# Designing a minibinder for an Oscillibacter C-GCAxxG-C-C family protein

The target is a C-GCAxxG-C-C family protein from Oscillibacter.

Target sequence: MTRAEKADVLRRRDYNCAQCVLAAFGDLTGLPEETALAIAGGLGGGIGGSQAEACGALSGAVLALSLLYPHTGENDLAAKRLVYERAAELRRRFAERFGCVRCGELLARPPAPADRQAADRLQSRRICAVFIVEAVALLEGLLREEGLCP

Starting binder: NRANMTPAERRAFNLRVLREGARLARVGDLQEVAREIAAGLDEEDFASLFRYGATAPDDELSDEDYDVLYAIADLE

Co-folded model of the target and the binder:
């Protein structure tokens, strides 16, 4: 099962975008699924369903990224800068793919034909499924470039 | 009326719009049904309707309901 397929299975079980994406990377992060679901639970729907903040799919991907580029040492400016650089690049790619990062903006617009086609390939009619699967793919791409994902 | 809807009432309204549209499109022209629906909606109604289609449970809306939604989206 690919990480995208795992994320889509979780989405169909009514987990939010952040839960789906974070839990999909358990093989790389070592984070147990129950812990991933618990940590990410409040980030869905643009934080708590408010739709005001970042898409949960992006937020979940950033959490996974943070575990893979950890900044846990005191005064470790190199680790801090590295995870910021990786997160900023992931955000930039997400914004390039979708035009924005805020949940409410992504949801309130007419669904683009390309996104409808992507949802159809997932056998889903929900555009949110596309954000989840694409966030997984964007993170996998970044990690491959950096040698952390085969 | 619509300005004072609770979230549950808004969801029910959005569902009714799409289902009635689908019913009418079976015996008429989908594009014309979409135009008539769109003529009765303001900008906030459109945003709410698109949010609903993007987030509705997988089994709540039929393919025909989504055909109506997509026909409305194509007018925008």

All structures and binding changes here are computed by a model rather than measured.

## Helix 4 and the loops

What is the impact of phenylalanine in place of Tyr66 and leucine in place of Ala73 on binding? In the starting binder, Tyr66 rests against the target's Arg125, and Ala73 against its Pro110 and Pro111.

Prediction: binding weakens, and the starting design stays. The model cannot place the variant reliably. The missing hydroxyl or the branched leucine beside the prolines could be responsible.

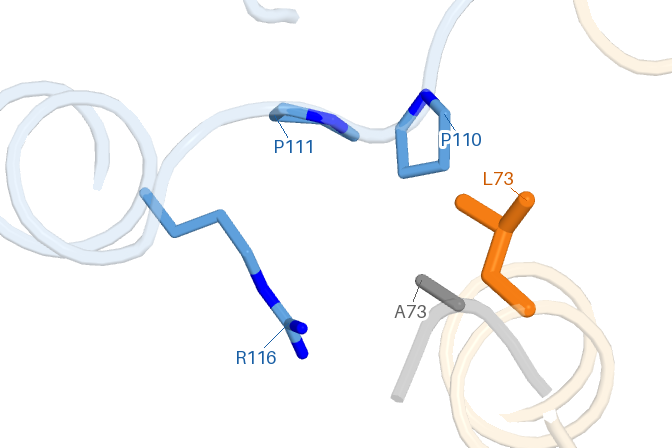
Leucine in place of Ala73 near Pro110, Pro111 and Arg116, with the old side chain gray, the new one orange and target residues blue. In every panel, a dashed line is a polar contact in that particular model; the discussion ignores those that don't recur across predictions.

Do threonine in place of Ala54, glutamate in place of Asp63 and arginine in place of Glu76 improve or worsen binding? Ala54 only grazes the target around Leu107 and Ile127, Asp63 forms a salt bridge with its Arg125, and Glu76 touches its Pro110.

Prediction: neither; the set looks neutral and is not kept. Thr54 packs against the target's Leu107, Ile127 and Cys128, while Glu63 and Arg76 preserve the old contacts. The binder's Ala73 slips off Pro111, perhaps offsetting the added packing.

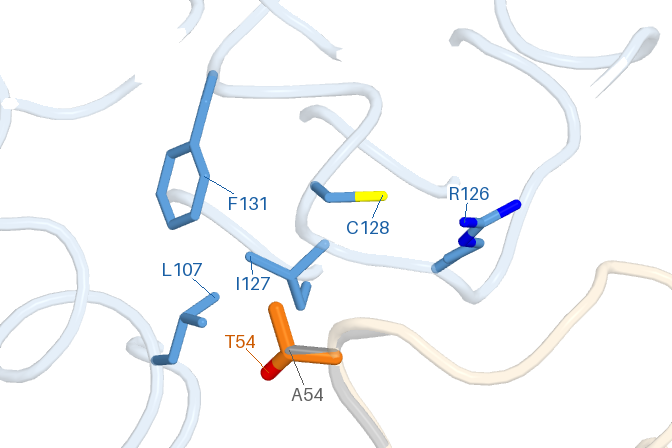
Threonine in place of Ala54, with the target's Leu107, Ile127 and Cys128.

Tyrosine in place of Asp58 and methionine in place of Ala73: keep or toss? Asp58 pairs with the target's Arg11, and Ala73 sits on the two prolines.

Prediction: either, as binding barely changes; the starting design remains. Tyr58 trades the salt bridge for packing on the target's Arg12 and Arg126, and Met73 still meets both prolines. Contacts seem to be exchanged with little net gain.

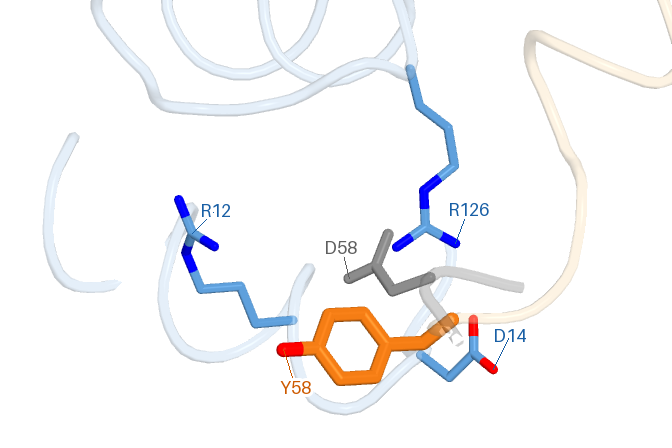
Tyrosine in place of Asp58, with the target's Arg12, Asp14 and Arg126.

## Helix 3 and its neighbours

Are arginine in place of Ala47 and tryptophan in place of Phe50 a good or bad idea? Ala47 touches the target's Ala108, and Phe50 lies along its loop from Ala108 to Pro111.

Prediction: a good idea; affinity rises, making this the best design so far. Both residues keep their partners, and the binder's Ala54 gains a backbone hydrogen bond with the target's Cys128. Tryptophan's broader ring may cover the proline-rich loop better, though arginine could also contribute.

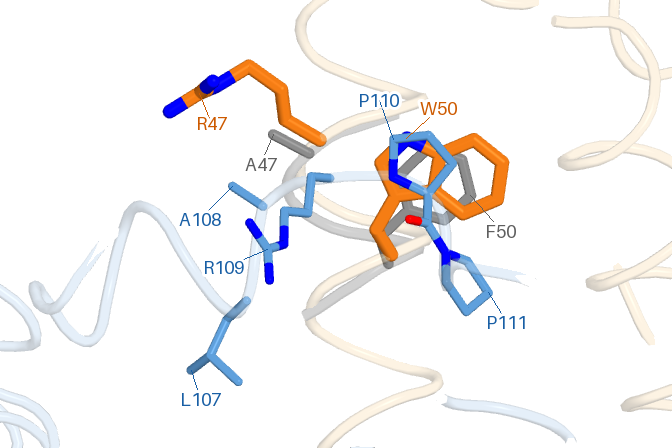
Tryptophan in place of Phe50 and arginine in place of Ala47, beside target residues Leu107 to Pro111.

How is binding affected by isoleucine in place of Arg51, tryptophan in place of Asp63, aspartate in place of Ala73 and glutamine in place of Asp74? Arg51 hydrogen-bonds to the target's Gln51 and Leu107, and Ala73 touches its Pro111. Asp63 and Asp74 pair with its Arg125 and Arg116, respectively.

Prediction: binding decreases, so the set is dropped. No trustworthy complex emerges. Removing the acidic partners of both arginines is a plausible cause.

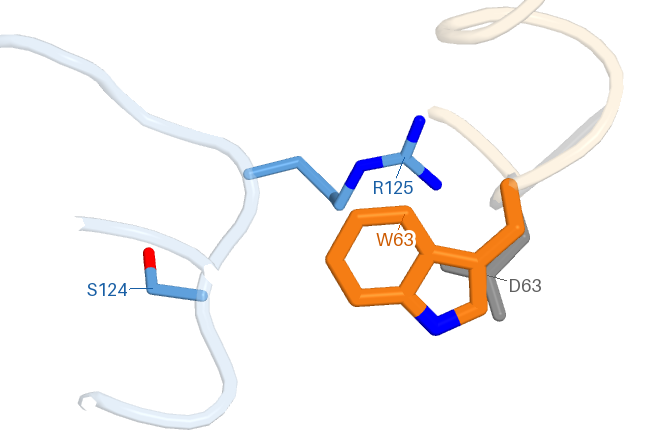
Tryptophan in place of Asp63, overlaid on the earlier pose near the target's Ser124 and Arg125.

Is binding better or worse with glutamine in place of Arg47, alanine in place of Gly53, threonine in place of Ala54 and isoleucine in place of Tyr70? On the target, Arg47 touches Ala108, Gly53 skims Arg125 and Arg126, and Ala54 bonds to the Cys128 backbone. Tyr70 packs against Pro111, Arg116 and Arg125, and hydrogen-bonds to the last one's backbone.

Prediction: much worse, and the model finds no dependable fit. Thr54 was tolerated earlier, which casts more suspicion on the others. Branched isoleucine, for instance, may lack the reach needed at position 70.

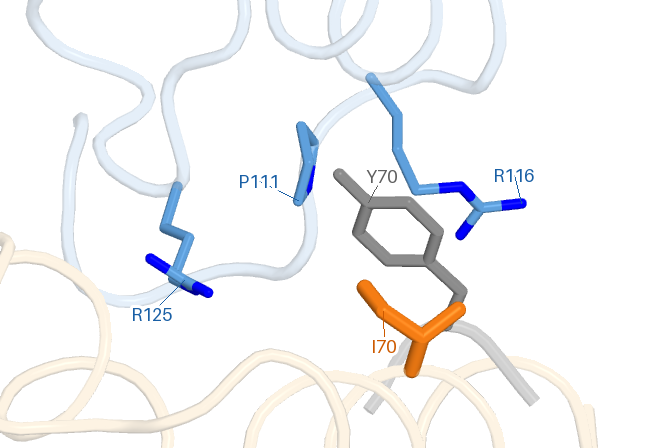
Isoleucine in place of Tyr70, with the target's Pro111, Arg116 and Arg125.

Should we keep or toss lysine in place of Arg51 and glycine in place of Ala56? Arg51 engages the target's Gln51 and Leu107, while Ala56's backbone hydrogen-bonds to its Arg126.

Prediction: toss; binding worsens. Lys51 still reaches Gln51 and Leu107 but loses the backbone bond to Leu107. Gly56 makes no lasting contact, and the binder's Ala54 lets go of Cys128. A new salt bridge from the binder's Glu60 to Arg126 apparently cannot compensate, and glycine may also loosen the loop.

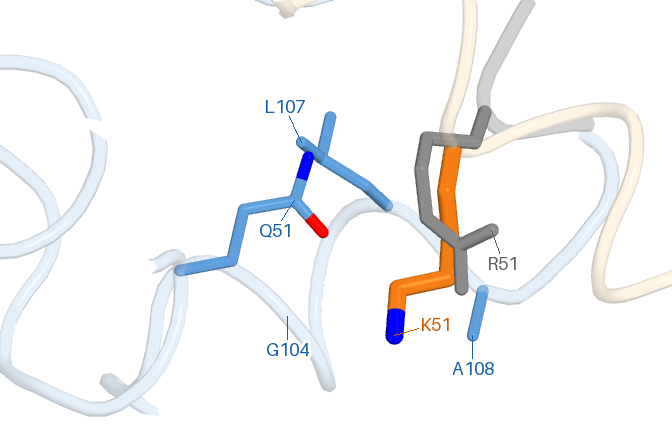
Lysine in place of Arg51, with the target's Gln51, Gly104, Leu107 and Ala108.

Glutamate in place of Ala54 and leucine in place of Tyr70: good idea or bad? Ala54 bonds to the target's Cys128 backbone, and Tyr70 spans its Pro111, Arg116 and Arg125.

Prediction: a bad idea; binding drops sharply, leaving the docking uncertain. Glutamate would bring a charge beside the target's hydrophobic Leu107 and Ile127, and leucine may be too short to stand in for tyrosine.

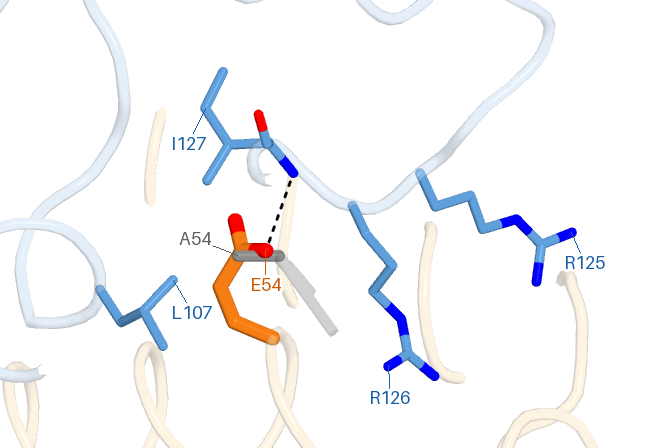
Glutamate in place of Ala54, with the target's Leu107, Arg125, Arg126 and Ile127.

## Around the target's Arg125 and Arg126

What do tryptophan in place of Tyr66 and glutamine in place of Glu76 do to binding strength? Tyr66 leans on the target's Arg125, and Glu76 on its Pro110.

Prediction: binding increases, and this becomes the best design so far. Trp66 packs against both Arg125 and Arg126, while Gln76 has no stable contact. The binder's Trp50 also gains hydrogen bonds to the backbone of the target's Leu107 and Arg109, although contacts with Ala108 are lost. Large aromatic rings suit arginine's flat, charged end, so Trp66 is the likelier contributor.

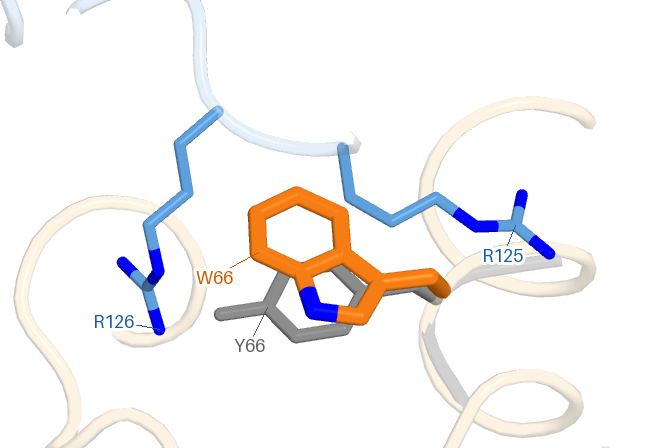
Tryptophan in place of Tyr66, with the target's Arg125 and Arg126.

Do phenylalanine in place of Trp50, glycine in place of Ala54, glutamate in place of Asp67 and phenylalanine in place of Tyr70 help or hurt? Trp50 and Tyr70 both pack on the target's Pro111 and hydrogen-bond to its backbone. Ala54 now bonds to its Arg126, and Asp67 pairs with its Arg125.

Prediction: they hurt greatly, and the binder has no clear placement. Neither phenylalanine can make a side-chain hydrogen bond, and glycine may destabilize helix 3.

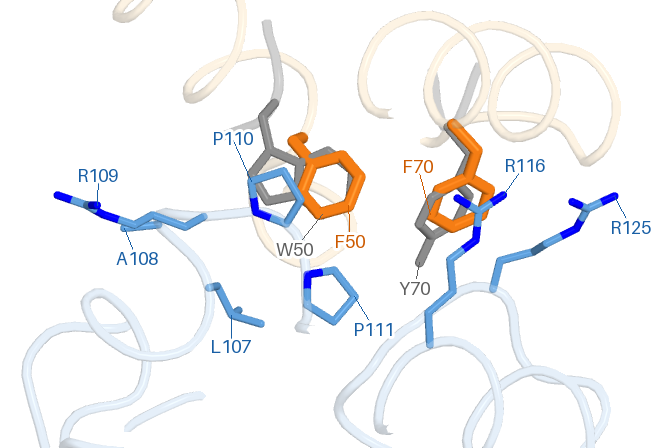
Phenylalanine in place of both Trp50 and Tyr70, overlaid on the earlier pose near the target's Pro111, Arg116 and Arg125.

Keep or toss tyrosine in place of Arg51, serine in place of Ala54, threonine in place of Asp67 and lysine in place of Asp74? Arg51 now only brushes the target's Gln51 and Gly104, and Ala54 bonds to its Arg126. The aspartates pair with its Arg125 and Arg116.

Prediction: toss; binding is far weaker, with no reliable complex. Neither salt bridge can survive, and Lys74 would probably repel Arg116.

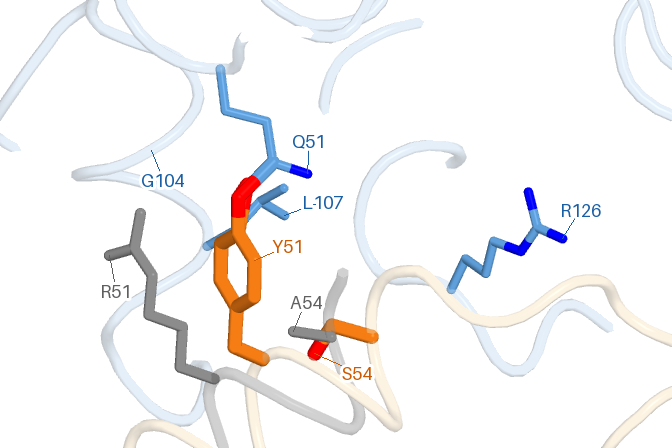
Tyrosine in place of Arg51 and serine in place of Ala54, with the target's Gln51, Leu107 and Arg126.

Is it a good idea to put leucine in place of Ala54, glutamate in place of Ala56, leucine in place of Pro57 and glutamate in place of Asp67? Both alanines bond through their backbones to the target's Arg126, which Pro57 grazes. Asp67 pairs with its Arg125.

Prediction: no; affinity falls steeply, and the model cannot settle on an arrangement. Larger side chains and the loss of a rigid proline may reshape the turn facing Arg126.

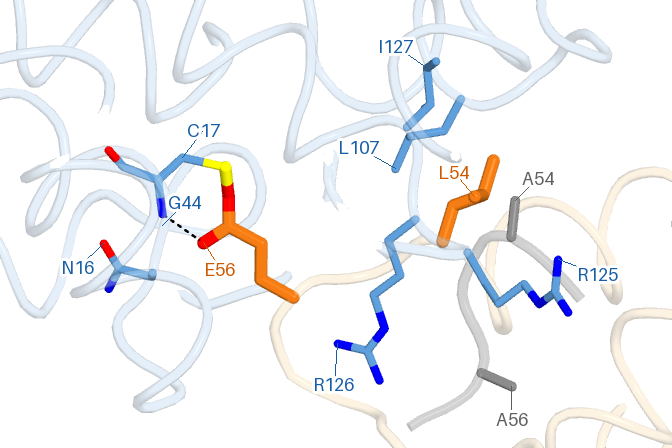
Leucine in place of Ala54 and glutamate in place of Ala56, with the target's Leu107, Arg126 and Ile127.

What is the impact of isoleucine in place of Asp58, leucine in place of Asp67 and aspartate in place of Ala73? Asp58 pairs with the target's Arg126 but lies near its like-charged Asp14. Asp67 pairs with its Arg125, and Ala73 touches its Pro110.

Prediction: binding decreases greatly, and no credible pose is found. Any relief near Asp14 is probably outweighed by losing the salt bridges and putting a charge against proline.

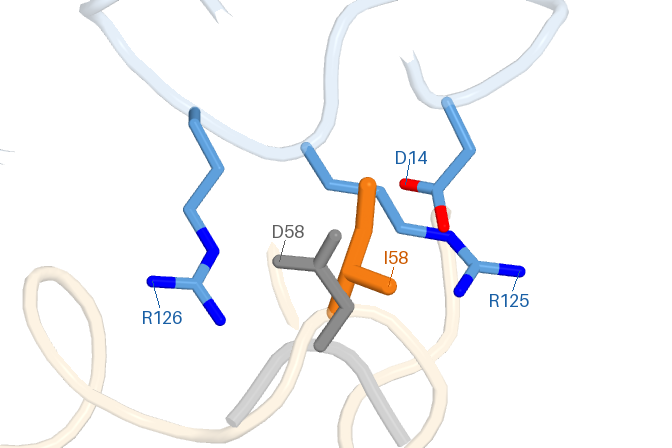
Isoleucine in place of Asp58, with the target's Asp14, Arg125 and Arg126.

## Position 54 and the periphery

Does binding improve or worsen with glutamate in place of Arg23, leucine in place of Phe46, valine in place of Ala54 and methionine in place of Tyr70? Arg23 has no regular partner. On the target, Phe46 touches Pro110, Ala54 bonds to Arg126, and Tyr70 contacts Pro111, Arg116 and the Arg125 backbone.

Prediction: it improves, and all four are carried forward. Val54 nestles against the target's Leu107, Pro111 and Ile127 and forms a backbone hydrogen bond with Ile127. Met70 keeps the packing on Pro111 and Arg116, so tyrosine's hydrogen bond appears dispensable here. Glu23 and Leu46 make no steady contact. Valine filling a small hydrophobic hollow is an appealing explanation, but it is not tested alone.

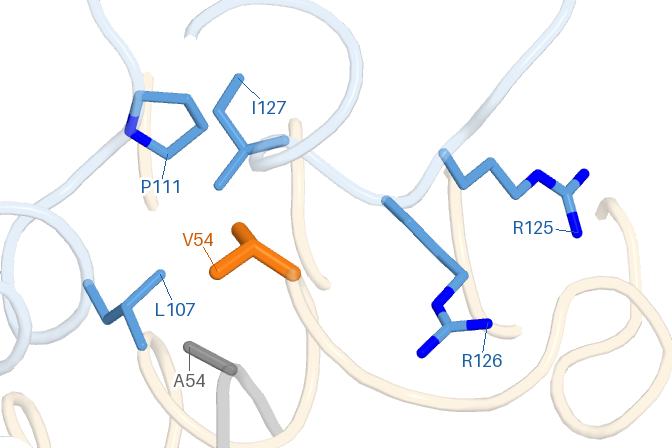
Valine in place of Ala54, with the target's Leu107, Pro111 and Ile127.

Tryptophan in place of Met5, threonine in place of Asp42 and glutamate in place of Asp65: keep or toss? None of the old residues consistently touches the target.

Prediction: keep; binding improves, giving a new best design so far. The new residues also stay clear of the target, yet the binder's Asp58 gains hydrogen bonds to the target's Ser124 and Arg125 backbone. The contacts do not explain how the replacements cause this.

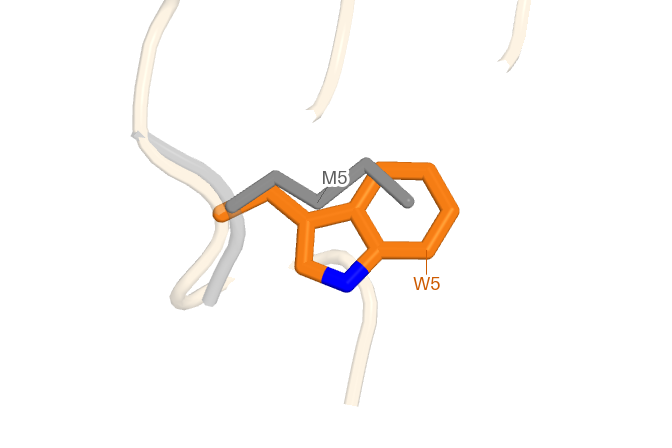
Tryptophan in place of Met5, with no target residue close enough to draw.

Good idea or bad: threonine in place of Val54, glutamine in place of Leu61 and tyrosine in place of Met70? Val54 fills the space by the target's Leu107, Pro111 and Ile127. Leu61's backbone bonds to its Arg125, and Met70 touches its Pro111 and Arg116.

Prediction: bad; binding drops a long way, and the fit becomes unreliable. Thr54 and Tyr70 were both tolerated earlier, so either the setting has changed or Leu61 is needed to shape its loop.

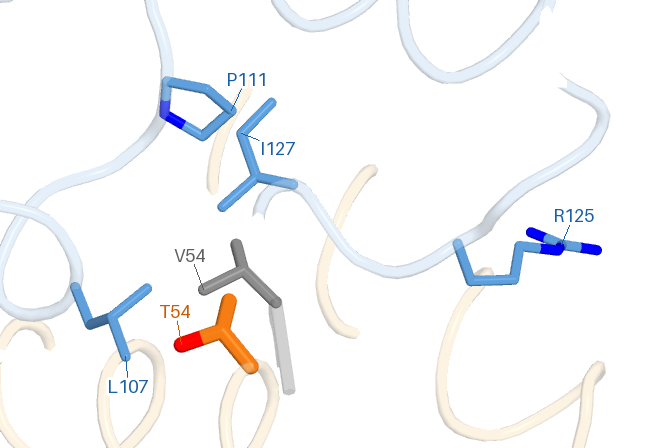
Threonine in place of Val54, with the target's Leu107, Pro111 and Ile127.

## Facing the target's Leu107 to Pro111

How does binding respond to serine in place of Ala25, tyrosine in place of Trp50 and tyrosine in place of Val54? Ala25 has no steady target contact. Trp50 covers the target's Ala108 to Pro111, and Val54 meets its Leu107, Pro111 and Ile127.

Prediction: binding decreases sharply. Tyr50 no longer reaches Pro111, and Tyr54 keeps valine's packing partners but loses the backbone bond to Ile127. Ser25 remains out of contact, while the binder's Thr55 and Asp58 lose interactions. The ring at position 54 may be wedging the backbones apart.

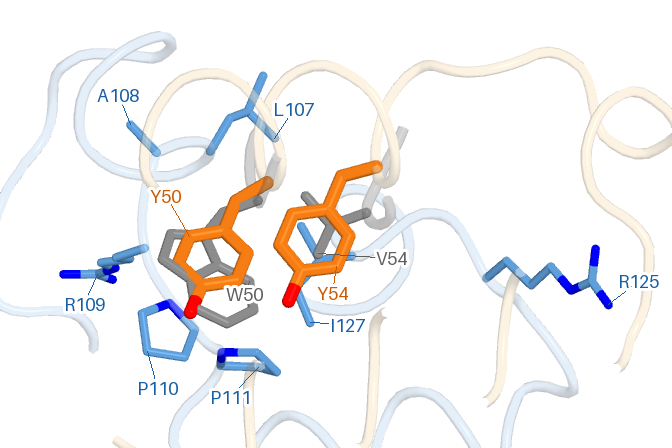
Tyrosine in place of both Val54 and Trp50, with the target's Leu107 to Pro111 and Ile127.

Do tryptophan in place of Arg51 and valine in place of Leu61 improve or worsen binding? Arg51 hydrogen-bonds to the target's Gln51 and Leu107, and Leu61 to its Arg125.

Prediction: they worsen it greatly, leaving no convincing complex. Rigid tryptophan may be unable to mimic arginine's polar reach, and valine could distort the loop.

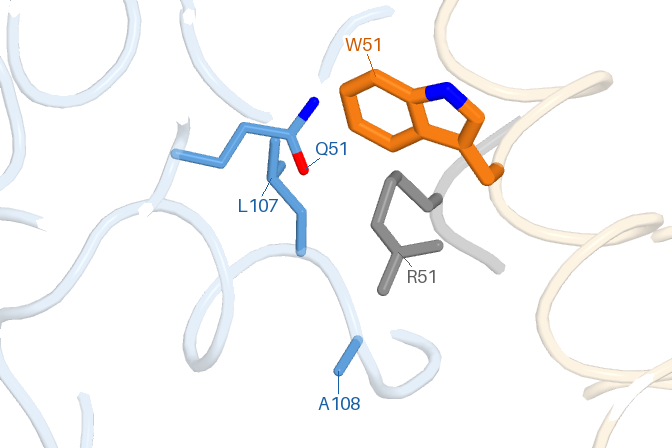
Tryptophan in place of Arg51, with the target's Gln51, Leu107 and Ala108.

Should tyrosine in place of Arg47 and glutamate in place of Trp50 be kept or tossed? Arg47 touches the target's Ala108, and Trp50 lies across its Ala108 to Pro111.

Prediction: tossed; binding is much weaker, and the model cannot dock the variant with confidence. A small, charged glutamate is probably a poor substitute for a broad ring against prolines.

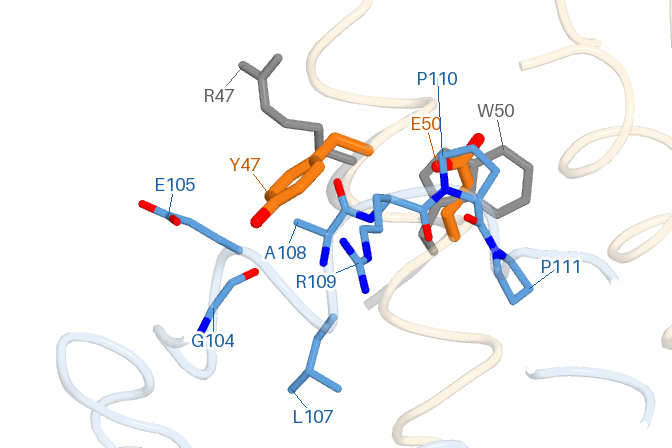
Glutamate in place of Trp50 and tyrosine in place of Arg47, overlaid on the earlier pose near the target's Leu107 to Pro111.

## The whole interface

The best design overall is the one that adds Trp5, Thr42 and Glu65. It inherits Glu23, Leu46, Arg47, Trp50, Val54, Trp66, Met70 and Gln76. Its interface is modelled with confidence, and its predicted binding is far better than the starting binder's.

Final binder: NRANWTPAERRAFNLRVLREGAELARVGDLQEVAREIAAGLTEEDLRSLWRYGVTAPDDELSDEEWDVLMAIADLQ

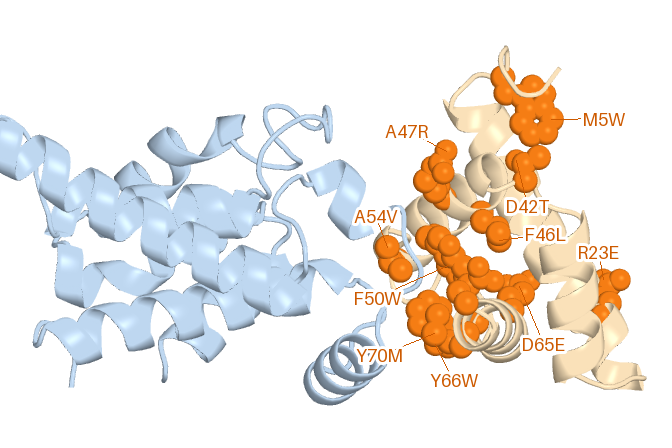
The final complex, with the target pale blue, the binder pale orange and side chains that differ from the start as orange spheres.

Because replacements came in groups, individual preferences are inferences. On helix 3, the predictions favor tryptophan at binder position 50 across the target's Ala108 to Pro111, and compact, hydrophobic valine at 54 against its Leu107, Pro111 and Ile127. They also favor arginine at 47 beside the target's Ala108 and at 51 beside its Gln51.

Around the target's arginines, the predictions favor acids backed by packing. The binder's Asp63 and Trp66 meet Arg125, while its Asp74 and flexible Met70 meet Arg116. In the connecting loop, the binder's Asp58 and Leu61 supply hydrogen bonds to the target's Ser124 and Arg125 region.

The predictions argue against removing the acids at binder positions 63, 67 and 74, placing charges at 50, 54 or 73, putting bulky residues at 54, or using branched aliphatic side chains at 70.